User: The target is the chemotaxis protein CheW from Oscillatoriales.

Target sequence: MLMLLFYVGKERYCVGAERVVEIIPMVALRKVAQAPEWVAGLFNYRGAIVPAIDLCCLLQSRPCVSALSTRMIVVNYWDEVGGSEQLFALIAERVTETLSREAMADMSMAMSLDNPPYLGEIVTDVQGMIQILRVEELGRIYRGKYLLPKGE

Starting minibinder: MPFLRRAGEEAARQAAEYLPGVDRELFVRLYRLFRRSVDGGESEREARILLRLMRSLIRTYREQ

In silico complex, binder last:
């Protein structure tokens, strides 16, 4: 299973590459009134209105830097409740490569942590730790609080 | 996978023409894995994922 690696600050994250529809440069975003800071805004993606999540805000309490290397990663997930594919974008500061999930070693945790549901397993490679993000859980949290197709 | 191999080679030609340096480095890493999948016969599904990502990188610059 291929994983797409990217950076938020100095920390490495990944998502399943099969979830990735497209990697695009930053585009103009329309702010969403009263949304959390990690909701960067909305944009028109090929005729659909798609929300963008700023992973630097979500994970490190700061916006992603405006740099040439900052990208929007358009992902999909299957919404089991609504029975449909949903799109959203993740803003990350550097997209670097794909790796095989099977080539990464799982890390065993000796204690239970109350992580947000979108934080998956931590895996390692020769460069250190990589945090897996669960795309479905990110979509579920956004859908639960901000149901844009229905206005509330 | 002769269709996928040809599509990847076309993407590589377009990358050489259109991509700036930072996106070229990512493209090259994707292309290496793509060629291993196509030439090694490992997974057509993974090859198609890699091709989609390679084309994604080119699209913005080609359409300017």

None of these binders has been made or tested, so all structures and binding effects are predictions.

Would you expect E46→Y to help the binder engage the target?

Reply: No, it should hinder engagement greatly. E46, on the binder's third helix, rests against target L2. With tyrosine, the complex has no reliable pose, perhaps because the ring is too bulky here.

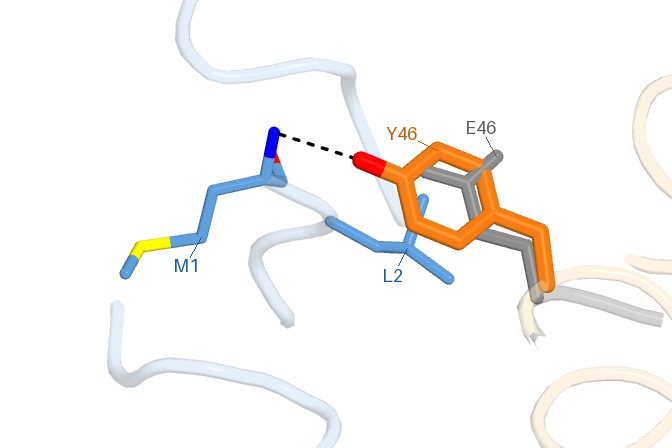
E46→Y beside target M1 and L2, with the old side chain gray, the new one orange and target residues blue. Here and below, any dashes link polar atoms that lie close in one sampled model; some don't hold up in repeat predictions, and the text doesn't count them.

User: Does predicted binding survive L57→F intact?

Reply: No, it weakens. L57, further along that helix, makes a hydrophobic contact with target I23. Phenylalanine is also hydrophobic but may be the wrong shape; its pose is too uncertain to tell.

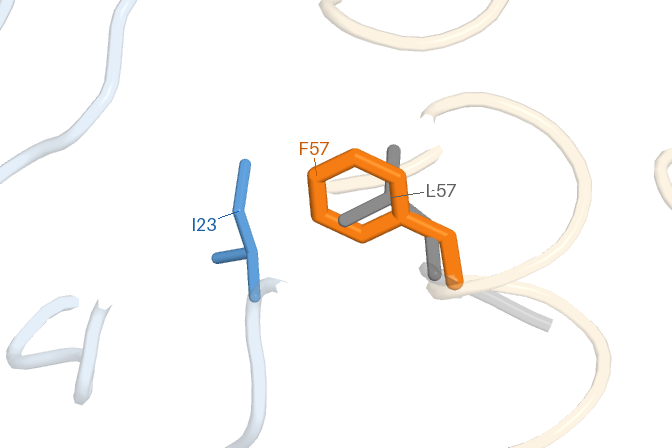
L57→F beside target I23.

User: Should E46→D be considered a gain-of-binding variant?

Reply: Yes, it gains predicted binding and becomes the running best. Aspartate keeps the charge and the contact with target L2. Binder I49 now reaches L2 too, while binder L53 loses target I23. The shorter side chain may let the helix settle closer to L2.

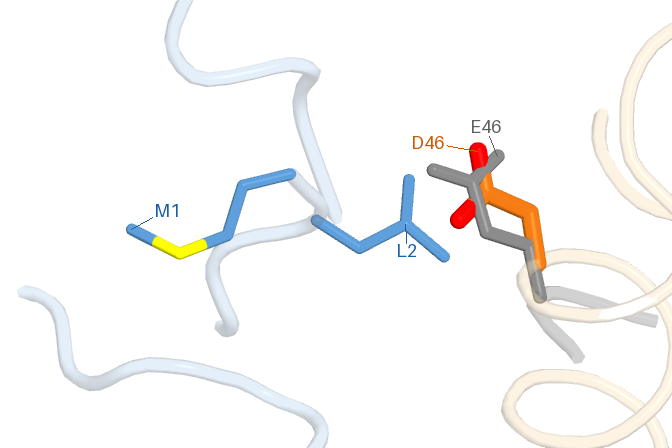
E46→D beside target M1 and L2.

User: Can L57→R be regarded as beneficial for engagement?

Reply: No, it is predicted to be highly detrimental, with no dependable pose. A charged side chain is probably a poor substitute for leucine against the target's nonpolar I23.

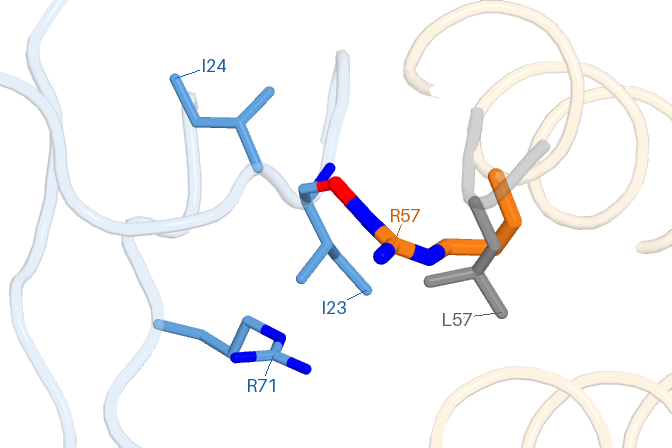
L57→R near target I23, I24 and R71.

User: Would you expect L33→M + L53→M + R59→N + E63→Q to help?

Reply: No, predicted engagement seems about the same, so the running best stays. M33, on the second helix, trades target T98 for L2, and M53 extends from target V20 to L4 and A17. N59 gives up a salt bridge with target E22 but escapes the like charge of target R46, which residue 63 also stops brushing. Gains and losses may cancel.

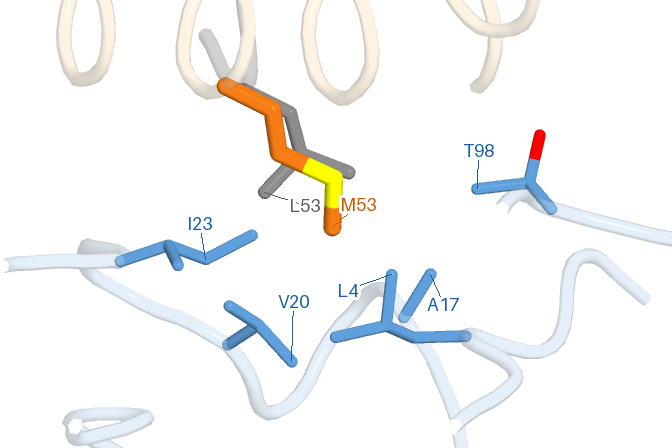
L53→M among target L4, A17, V20, I23 and T98.

User: Does predicted binding survive D46→I intact?

Reply: No, it weakens sharply. Isoleucine only grazes target L2, binder R29 stops packing against target E97, and binder L50 loses target T98. Despite its hydrophobic neighbor, position 46 seems to prefer a small acidic residue.

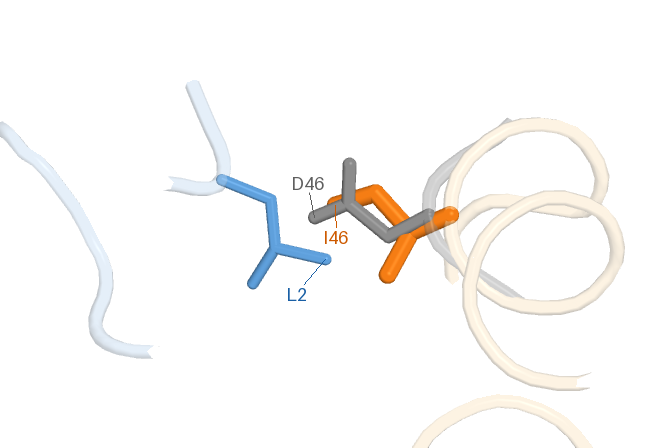
D46→I beside target L2.

User: Should R45→L + D46→H + I49→V + S56→A be considered a gain-of-binding variant?

Reply: No, it loses much of its predicted binding and has no trustworthy pose. In the running best, R45 forms a salt bridge with target E18, D46 touches target L2, I49 covers target L2, A17 and E18, and S56 hydrogen-bonds to the backbone of target I23. All four change at once, so no single swap can be blamed.

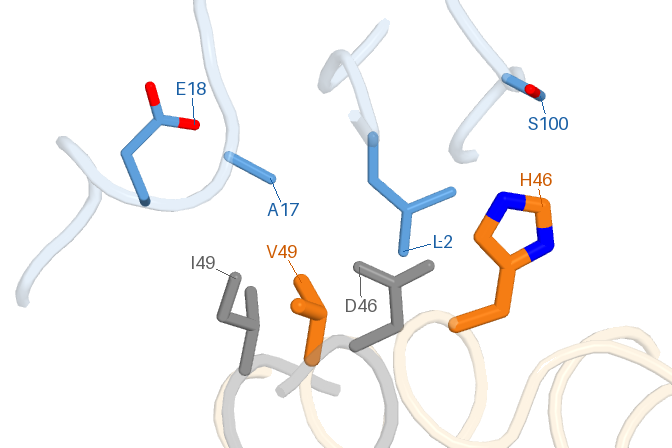
I49→V and D46→H near target L2, A17, E18 and S100.

User: Can L26→I be regarded as beneficial?

Reply: No, it is predicted to be very detrimental. L26, on the second helix, lies across the target strand at V95, T96 and E97, whereas isoleucine just skims V95 and T96. Branching nearer the backbone probably costs it the reach this site needs.

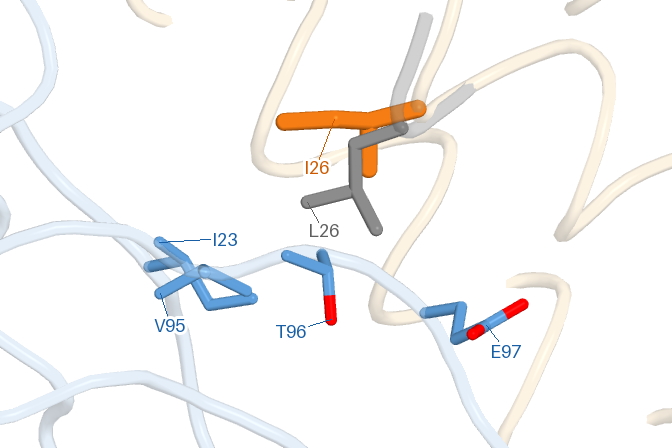
L26→I near target I23, V95, T96 and E97.

User: Would you expect L26→A + D46→N + L50→I + E63→D to help?

Reply: No, it should hinder engagement severely, and the pose becomes uncertain. Alanine removes most of the side chain covering target V95 to E97, asparagine removes the charge beside target L2, and isoleucine reshapes the residue spanning target L2 and T98. E63 hardly touches target R46 to begin with. The individual effects cannot be separated.

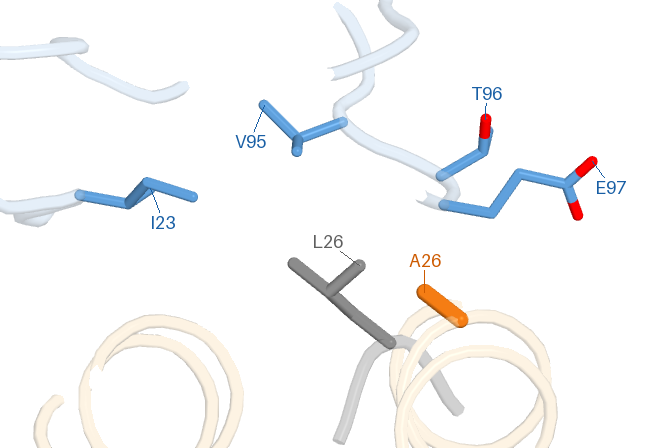
L26→A near target I23, V95, T96 and E97.

User: Does predicted binding survive L33→H intact?

Reply: Yes, and it improves greatly, giving a new running best. Leucine only leans on target T98. Histidine hydrogen-bonds to both the backbone and side chain of T98 and touches target L99 as well. Satisfying these polar groups apparently outweighs the loss of binder S56's hydrogen bond to target I23.

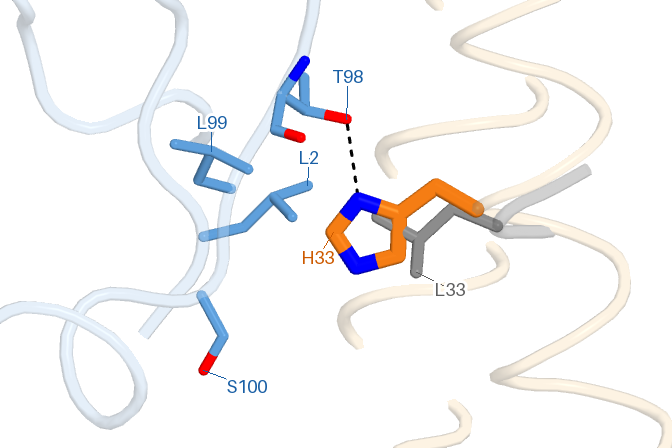
L33→H near target L2, T98, L99 and S100.

User: Should V22→P + H33→L + T60→S + R62→L be considered a gain-of-binding variant?

Reply: No, it loses predicted binding by a wide margin. Restoring leucine removes both hydrogen bonds to target T98, a likely cause given the previous trial. P22 also loses valine's contact with target S69, and S60 only brushes target E22 to P25, where threonine sits against P25. Residue 62 makes no lasting contact either way.

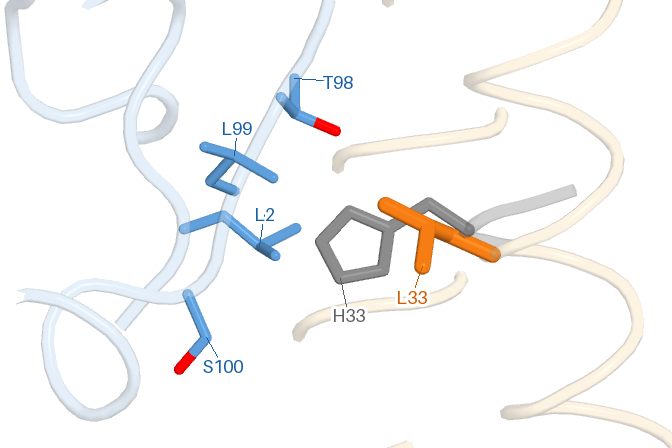
H33→L near target L2, T98, L99 and S100.

User: Can L50→S be regarded as beneficial?

Reply: No, the predicted harm is large. L50 spans target L2 and T98, while serine scarcely reaches L2. Binder H33 loses its bond to the T98 side chain, and binder S56 regaining its bond to target I23 does not compensate. Leucine's bulk may both fill the gap and keep the histidine in position.

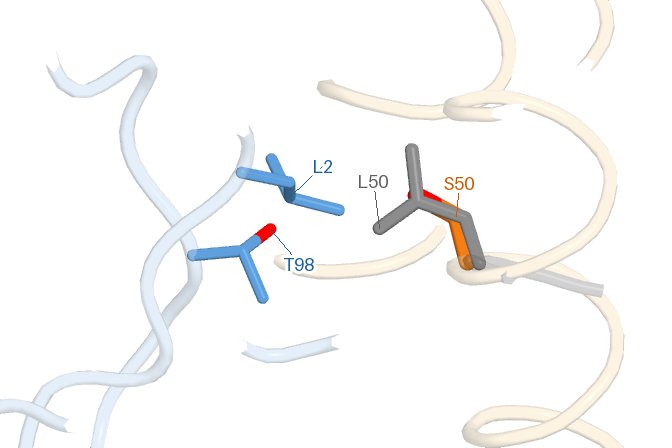
L50→S beside target L2 and T98.

User: Would you expect L50→G + L57→R to help?

Reply: No, it should hinder engagement greatly. Glycine leaves target L2 and T98, and binder H33 loses both bonds to T98. R57 keeps contact with target I23 and hydrogen-bonds to its backbone, but brings a positive charge close to target R71. Earlier single swaps suggest that both positions contribute.

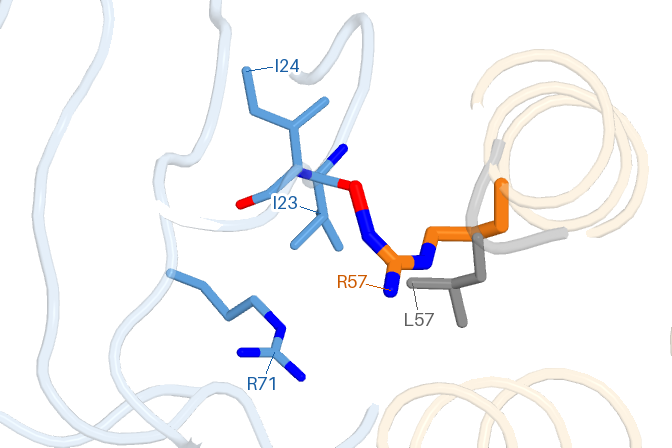
L57→R near target I23, I24 and R71.

User: Does predicted binding survive R52→Q + T60→F intact?

Reply: Yes, and it improves, so the pair joins the running best. Residue 52 shifts its hydrogen bond from the backbone of target V20 to that of V21. F60 covers target I24 as well as P25, plausibly burying more hydrophobic surface than threonine. Either swap, or both, could be responsible.

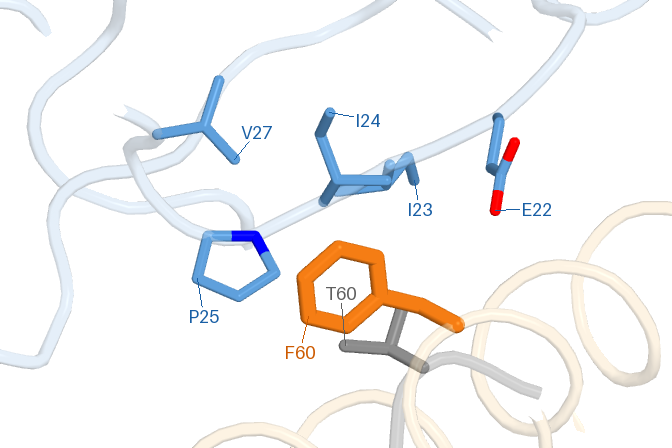
T60→F near target E22, I23, I24, P25 and V27.

User: Should D23→S + L26→I + R45→Y + S56→Q be considered a gain-of-binding variant?

Reply: No, it loses predicted binding heavily. At binder positions 23 and 45, salt bridges to target R71 and E18 become hydrogen bonds. I26, already unfavorable alone, moves from target V95 and T96 to I23 and R71, while Q56 stays against target E22. Despite some new packing, the binder also loses R29's salt bridge with target E97, L30's contact with target T98 and Q52's bond to target V21.

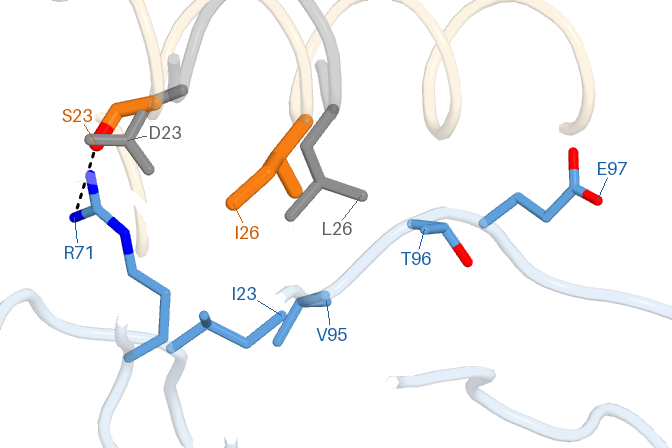
L26→I and D23→S near target I23, R71, V95, T96 and E97.

User: Can P20→R + V22→P + S56→R + E63→D be regarded as beneficial?

Reply: Yes, it is predicted to be beneficial and becomes the running best. Where serine touches only target E22, R56 lies along V21 and E22 and hydrogen-bonds to the V21 backbone, as Q52 no longer does. P22 keeps valine's contacts with target L68 and S69, residue 20 stays off the target, and D63 drops a salt bridge with target R46. R56 is a plausible source of the gain, but no trial isolates it.

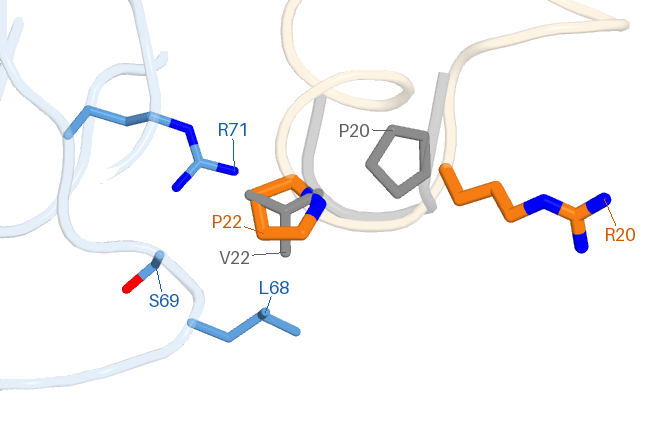
V22→P and P20→R near target L68, S69 and R71.

User: Would you expect L30→F + D46→F + R59→Y + F60→D to help?

Reply: No, it should hinder engagement badly, and no convincing pose emerges. Rings replace L30 against target T98, D46 against target L2, and R59, the salt-bridge partner of target E22. Aspartate replaces the ring covering target I24 and P25. F46 recalls the unfavorable tyrosine there, but any of the four could contribute.

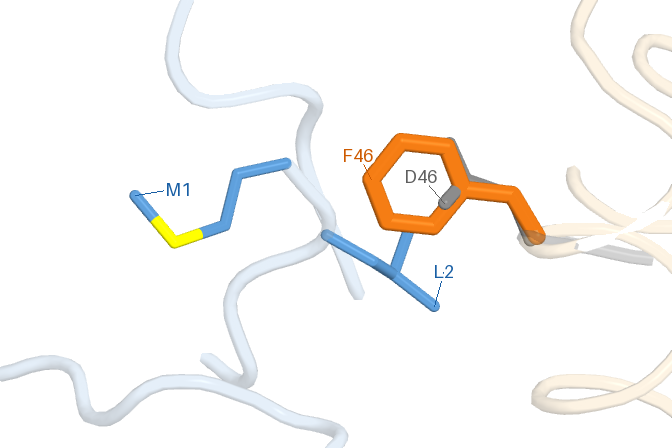
D46→F laid onto the earlier design's pose, beside target M1 and L2.

User: Which design is best overall?

Reply: The one carrying P20→R + V22→P + L33→H + E46→D + R52→Q + S56→R + T60→F + E63→D. Its predicted binding is far better than the starting design's, and its interface is modelled with confidence.

Final sequence: MPFLRRAGEEAARQAAEYLRGPDRELFVRLYRHFRRSVDGGESERDARILLQLMRRLIRFYRDQ

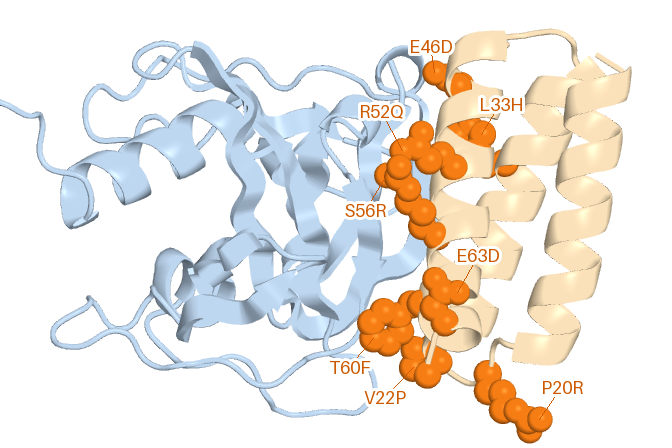
The final complex, with the target pale blue, the binder pale orange and side chains that differ from the start as orange spheres.

User: What does this target want from a binder?

Reply: The predictions favor two helices with closely fitted hydrophobic side chains: L26 against target V95 and T96, L50 between target L2 and T98, and leucine at 57, which begins beside target I23. They also favor histidine at 33 to hydrogen-bond with target T98, and a short acid at 46 beside target L2.

Support is less direct for F60 over target I24 and P25 and for R56 along target V21, since both arrive with other swaps. The best design also keeps L30, I49 and L53 as nonpolar contacts, and binder D23, R29, R45 and R59 form salt bridges with target R71, E97, E18 and E22, respectively.

The predictions argue against aromatic or branched hydrophobic residues at 46, isoleucine at 26, very small residues at 50, phenylalanine or arginine at 57, and giving up the hydrogen bonds at 33.